# Side-chain replacements in a nanobody against a cyanobacterial abortive phage resistance protein

Target, an abortive phage resistance protein from Cyanophyceae (possibly a single domain): MNKKKSSIKNKKEITNRGYSDRNNTVERRGETRKRLLIVCEGQETEPNYFNSLYKNLNKIHLYIQVKGAGRVTLSLVEKAIELKNEDGEYNEVWCVFDRDFKSENNNQQNFNRAIALALKENIRLAISNDAFELWYLLHYEYYTSATHRNNLSQKLEERLGKKYEKNLDLYEQYLKQRQQTAIKNAENLWKDTSSDTTKAIYFDKQHPENFPEITDQLIHEFTRKHNINPSTTVYSLVQRLIYLSEND

Starting binder, a 126-residue nanobody (VHH): QVQLQESGGGLVQAGGSLRLSCAASERISDFYSIGWFRQGPGKEREFAAAIAWKIKIPYYADSVKGRFTISRDNDKNTVYLQMNSLKPDDTAVYYCAATKDPNSPDYDSPRSYDYWGQGTQVTVSS

Modelled complex:
């Protein structure tokens, strides 16, 4: 579905205020696309995926920019804030990174700090336990077993019928036709552990502009749920991108 | 080479305030993070506060949160530590520290910082 209109600047003011500008005066323009920044831990895999996804979306309502930062957890969120401040025109900022329990820079303390900072700064999160490759595997099968990322890569290679390498662009040939299956699988995997208090952090089609108040309790619950292996909330970002591409 | 110089220390009564300054020989914008550590009598050096320079995000030790404020002044190439509601337990030598590495393990670890000042004494009398 595409919409060619989006010239109503007065109603866009409400949408922009939901995320894009807290401390700056922003001139309202007649028709502007939603501008979304995705800051990724990986420099190849995630950027390739999101750029290819974007090529397949209607661009009338949505502009995205994808940055592979090569940083993790707290350092990645700090980079996202830097980029947001440098260009104050983004309506939404998302960080995409892995919960890698055994990494020194992804220890529980740094992970908690990353979550707390992101939520406080209105940066949304898409996190995979224990690797982004889980999102790829969920395109092919509903996978519920706790496992290490090396096993995820092996299972992915079986489904692709070839060696998996991080620089591959898999979207058009392998992922596009399975995207709705992946969304359903990841959402079901996440829902079994979801509480009502965490729904508004993720994209909710029925309340697309709902964003919860940030409390210590909410931060605690969110960080605890992302410790569950396997899990991913990448599906929420994908749903948000589809929604924004189809709606003003 | 990189030099950091603290100033503003001194003697103050409990409940009082002091403002520490850290001046750098390089532009402060060249650093990723600048922080303050302190070492009390007979104690180990401990984290007090840090600021991620480019994004103005401050971090504080629980023992000083709400009482201390870290800030910066780009024009003066200086980082400040405003210390309010001072207690005798705040008595320490205060050190300014900096790193250029955004991937340092922890902002509250001395090991994350490559450059250190000489320290300035803060004494809080009861």
């Amino acid at each position: 579905m595409n919409k060619k209109k989006s010239s109503i600047k007065n109603k866009k003011e409400i949408t922009n205020r939901g995320y894009s500008d807290r401390n700056n005066t922003v001139e309202r323009r007649g028709e502007t696309r939603k501008r979304l920044l995705i800051v990724c831990e990986g420099q190849e895999t995630e950027p390739n995926y999101f750029n290819s996804l974007y090529k397949n979306l209607n661009k009338i309502h949505l502009y995205i920019q994808v940055k592979g930062a090569g940083r993790v957890t707290l350092s990645l969120v700090e980079k996202a804030i830097e980029l947001k401040n440098e260009d104050g025109e983004y309506n939404e900022v998302w960080c995409v990174f892995d919960r890698d329990f055994k990494s020194e820079n992804n220890n529980q303390q740094n992970f908690n700090r990353a979550i707390a900072l992101a939520l406080k700064e209105n940066i949304r999160l898409a996190i995979s336990n224990d690797a982004f490759e889980l999102w790829y595997l969920l395109h092919y099968e509903y996978y519920t077993s706790a496992t290490h990322r090396n096993n995820l890569s092996q299972k992915l290679e079986e489904r692709l019928g070839k060696k998996y390498e991080k620089n591959l662009d898999l979207y058009e040939q392998y992922l596009k036709q399975r995207q709705q299956t992946a969304i359903k699988n990841a959402e079901n995997l996440w829902k079994d552990t979801s509480s009502d208090t965490t729904k508004a952090i993720y994209f909710d089609k029925q309340h697309p502009e709902n964003f919860p108040e940030i409390t210590d309790q909410l931060i605690h619950e969110f960080t605890r749920k992302h410790n569950i292996n396997p899990s991913t909330t990448v599906y929420s970002l994908v749903q948000r991108l589809i929604y924004l591409s189809e709606n003003d | 080479q990189v030099q950091l110089q603290e100033s503003g220390g001194g003697l103050v009564q409990a409940g009082g305030s002091l403002r520490l300054s850290c001046a750098a020989s390089e532009r402060i914008s060249d650093f990723y993070s600048i922080g303050w550590f302190r070492q009390g009598p007979g104690k180990e050096r401990e984290f007090a506060a840090a600021i991620a320079w480019k994004i103005k995000i401050p971090y504080y030790a629980d023992s000083v949160k709400g009482r201390f404020t870290i800030s910066r002044d780009n024009d003066k190439n200086t980082v400040y530590l405003q210390m309010n509601s001072l207690k005798p337990d705040d008595t320490a030598v205060y050190y300014c520290a900096a790193t250029k590495d955004p991937n340092s393990p922890d902002y509250d670890s001395p090991r994350s910082y490559d450059y250190w000042g000489q320290g300035t004494q803060v004494t809080v009398s009861s």

The site is largely helical. In the starting model, the binder's Y32 (CDR1) and K54, I55 and Y59 (CDR2) gather around target E78, I81 and E82, while CDR3 reaches target R71, L74, S75, N110 and R113. Numbering is sequential along each chain and follows no antibody scheme.

All structures and binding outcomes described here are computed, not measured. Each step modifies the reference, meaning the best design up to that point.

## CDR1 and CDR3 along the target helix

The Y32F variant, altered in CDR1, is predicted to bind less avidly than the reference. Binder Y32 rests against target E78 and hydrogen-bonds to it, whereas the variant cannot be docked with confidence. Phenylalanine keeps the ring but lacks the hydroxyl, which suggests that the bond to the carboxylate matters. The replacement is discarded.

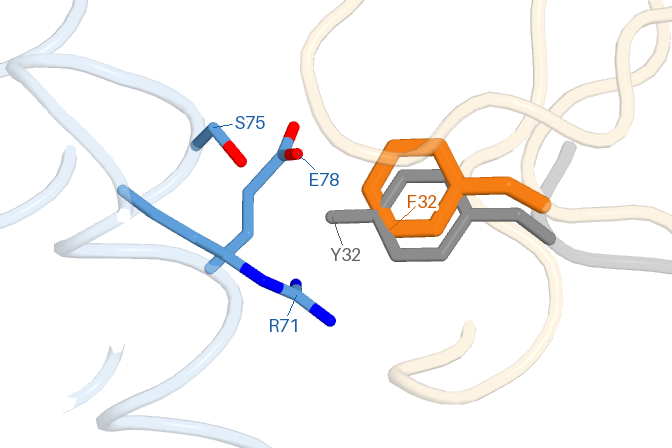
Y32F beside target R71, S75 and E78, with the old side chain in gray, the new one in orange and target residues in blue. Dashes in these pictures mark polar contacts in a single prediction; the discussion ignores those that don't recur across predictions.

With N103D in CDR3, predicted affinity falls. Binder N103 forms a hydrogen bond with target S75, and the aspartate variant yields no reliable model of the complex. Exchanging an amide that can donate hydrogen bonds for a negative charge may be responsible. N103 stays.

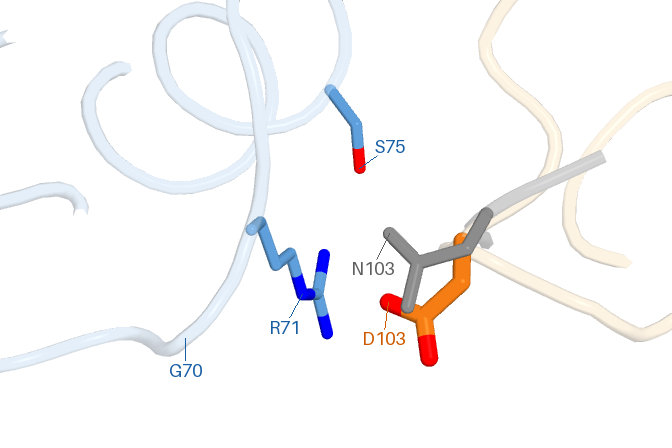
N103D with target G70, R71 and S75.

With P105L in place in CDR3, modelled binding stays roughly level. The proline's backbone hydrogen bond to target N110 gives way to leucine packing against target S75 and N105. Loss and gain plausibly cancel, and the reference is unchanged.

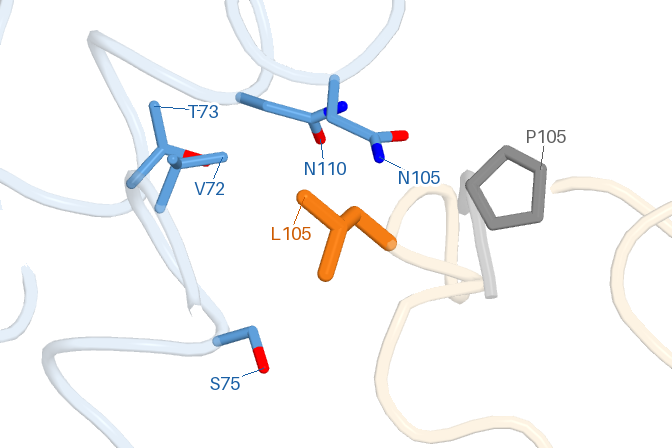
P105L with target V72, T73, S75, N105 and N110.

The P105T variant is expected to bind more avidly than the reference. In place of the backbone bond to target N110, threonine nestles against target L74 and S75. Binder Y59 now contacts target L74 and R113, while binder Y107 trades its packing on R113 for a hydrogen bond to target E78. A compact, branched side chain may let both tyrosines settle more favorably. This variant becomes the reference.

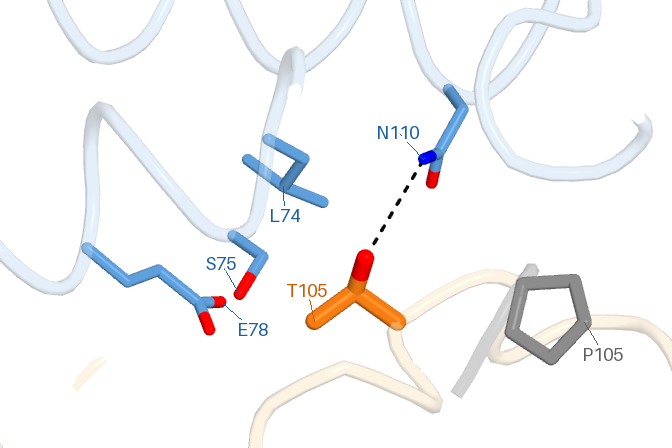
P105T with target L74, S75, E78 and N110, the previous binder superimposed on the new pose.

## CDR2 and the length of CDR3

With A52V in CDR2, computed affinity rises. Alanine and valine both only graze target E78, so the effect is probably indirect, perhaps through firmer support of the loops. Binder Y32 gains a hydrogen bond to target R71, binder D106 gains one to target N110, and binder I57 meets target I81. The Y59–R113, T105–L74 and Y107–E78 contacts (binder residue first) lapse. A52V is carried forward.

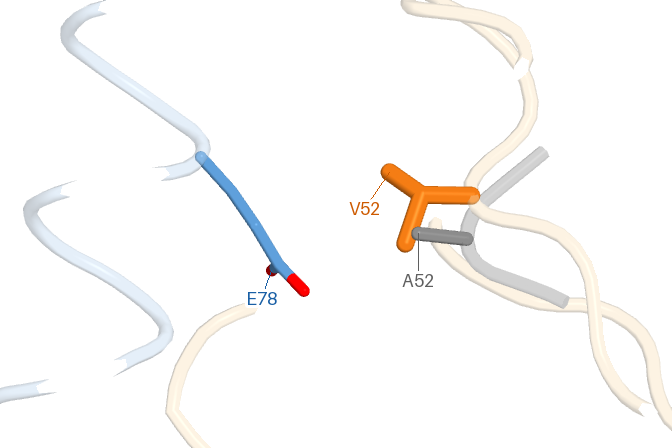
A52V with target E78.

With R111G in place in CDR3, predicted binding stays about level. Neither arginine nor glycine makes lasting contact with the target, consistent with a dispensable side chain. The reference keeps R111.

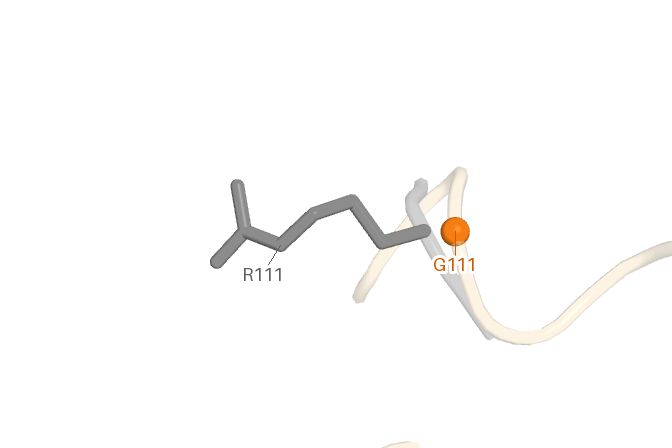
R111G, with no target residue near enough to be drawn.

The T105F variant is predicted to bind far less avidly than the reference. Binder T105 at this stage hydrogen-bonds to target N110, whereas phenylalanine merely brushes target E78. Binder Y32 and I57 lose their packing on target E78 and I81, respectively, although binder D106 gains a salt bridge to target R113. Given that leucine is tolerated here, the rigid ring is probably too bulky. T105 stays.

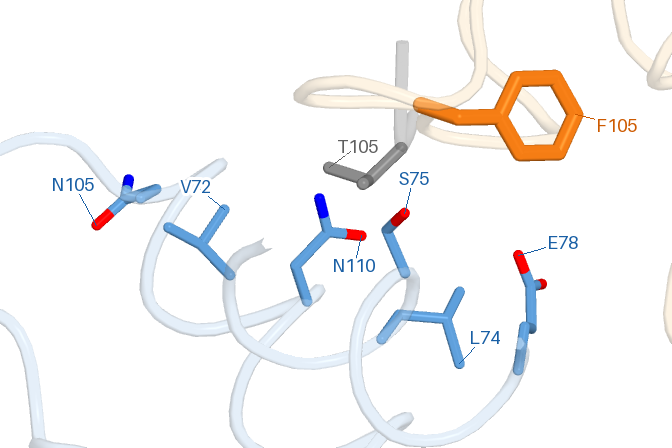
T105F with target V72, L74, S75, E78, N105 and N110.

With N103T and D108A together in CDR3, predicted affinity falls sharply. In the reference, binder N103 lightly touches target G70, R71, V72 and S75, and binder D108 forms a salt bridge with target R113. The variant has no dependable pose. Losing the charge pair is a plausible cause, but the two effects cannot be separated, and both replacements are dropped.

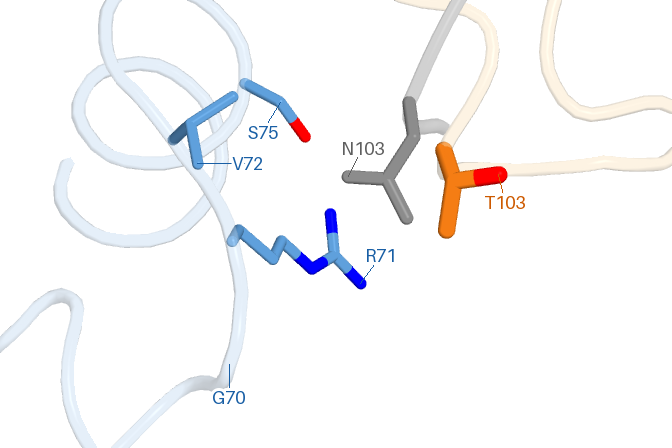
N103T with target G70, R71, V72 and S75.

## Peripheral positions and the tyrosines at target E78

With W53I in CDR2 and R111G in CDR3 in place, modelled binding rises. Neither position engages the target steadily before or after, so the contacts offer no explanation. Because R111G alone is neutral on the same reference, W53I probably supplies the gain, alone or in concert with the glycine. Both enter the reference.

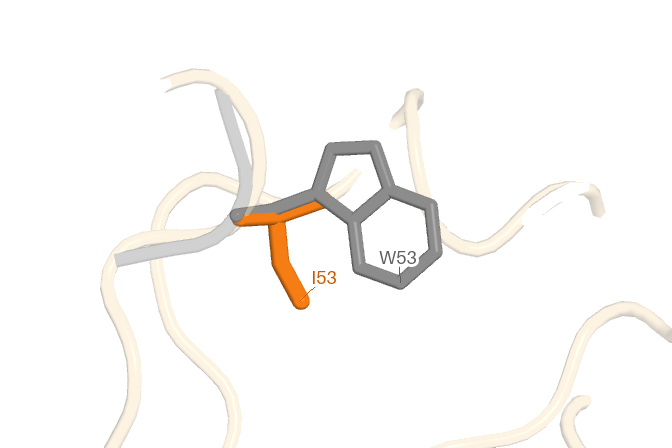
W53I, with no target residue within drawing range.

The variant combining Y32F with Y59T in CDR2 is expected to bind far less avidly than the reference. Binder Y32 hydrogen-bonds to target R71 and E78 and packs against the latter, while binder Y59 bonds to E78 and lies against target L74. No trustworthy pose remains. Phenylalanine has no hydroxyl and threonine is probably too short, so E78 presumably loses two donors. Y32F is already unfavorable alone, but the share due to Y59T is unknown. Both tyrosines stay.

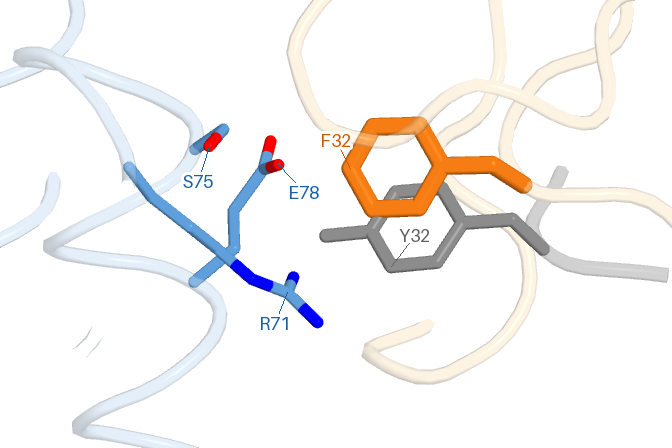
Y32F with target R71, S75 and E78.

With Y113W in the binder's CDR3, computed affinity rises. Neither aromatic residue has a persistent target contact. Elsewhere, binder T105 regains its packing on target L74 and S75, and binder Y59 moves against target R113 as binder Y107 loses both its packing and its hydrogen bond there. The larger ring may act indirectly by repositioning CDR3. The reference adopts W113.

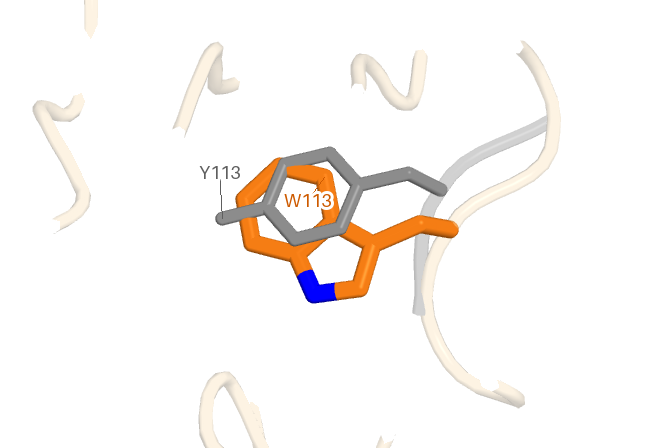
Binder replacement Y113W, with no target residue close enough to show.

## Positions facing target E78 and N110

With V52K and T105S in place, predicted binding falls steeply. Binder V52 by now packs against target E78, and lysine keeps that contact and adds a salt bridge. Serine gives up threonine's packing on target L74 and S75 and its hydrogen bonds to target N110, instead bonding to the S75 backbone and resting on N110. Binder Y32 loses its R71 bond and E78 packing, and binder Y107 displaces Y59 at target R113. The new charge pair apparently cannot offset these disruptions, though neither replacement can be singled out. Both are discarded.

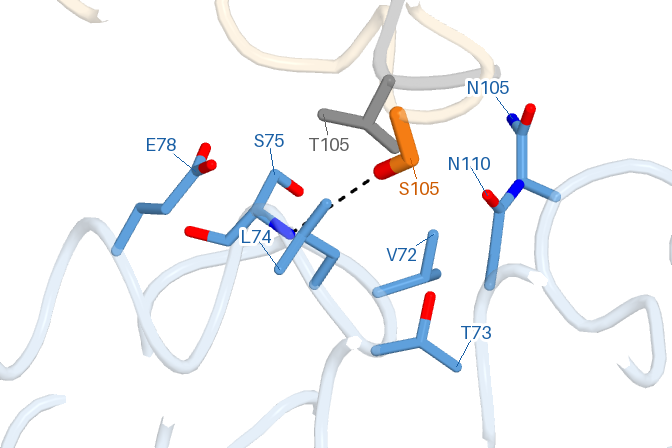
T105S with target V72, T73, L74, S75, E78, N105 and N110.

The V52L variant is predicted to bind less avidly than the reference. Leucine still packs against target E78, but binder K54 loses its salt bridge to target E82 and binder I57 leaves target I81. The longer side chain may push CDR2 off the helix. V52 stays.

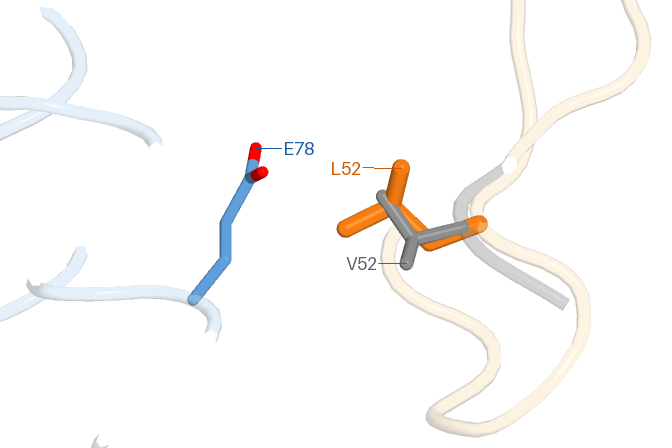
V52L with target E78.

With D106N in CDR3, predicted affinity stays about where it is. Aspartate makes only glancing contact with target N107 and N110, and asparagine does the same while also skimming target E104 and N105. The charge seems to matter little at this edge, and D106 is kept.

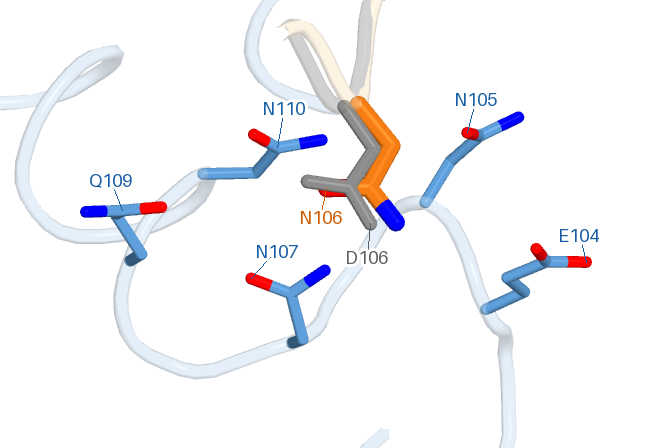
D106N with target E104, N105, N107, Q109 and N110.

## The resulting interface

The best design carries A52V, W53I, P105T, R111G and Y113W. It has a confidently modelled interface and is predicted to bind far better than the starting nanobody.

Final binder: QVQLQESGGGLVQAGGSLRLSCAASERISDFYSIGWFRQGPGKEREFAAAIVIKIKIPYYADSVKGRFTISRDNDKNTVYLQMNSLKPDDTAVYYCAATKDPNSTDYDSPGSWDYWGQGTQVTVSS

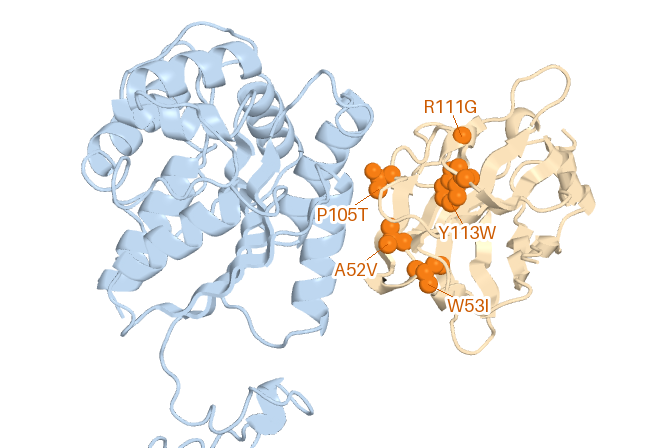
The final complex, with the target in pale blue, the binder in pale orange and side chains that differ from the start as orange spheres.

The predictions favor a binder that surrounds target E78 with tyrosine hydroxyls, here from Y32, Y59 and Y107, with Y32 also bonding to target R71. Hydrophobic side chains complete the fit: binder I55 and I57 cover target I81, I57 reaches target L117, and the Y59 and Y107 rings lie on target L74. Salt bridges flank this core, from binder K54 to target E82 and from binder D108 to target R113.

Small branched residues are favored at two binder positions: valine at 52, against target E78, and threonine at 105, which packs on target L74 and S75 and bonds to target N110. Away from direct contact, the models prefer I53 (alongside G111) and W113 in the binder, while position 106 accepts aspartate or asparagine.

The predictions argue against removing the Y32 hydroxyl or placing aspartate at binder position 103, leucine at 52 or phenylalanine at 105. The pairs N103T/D108A, Y32F/Y59T and V52K/T105S are also strongly disfavored.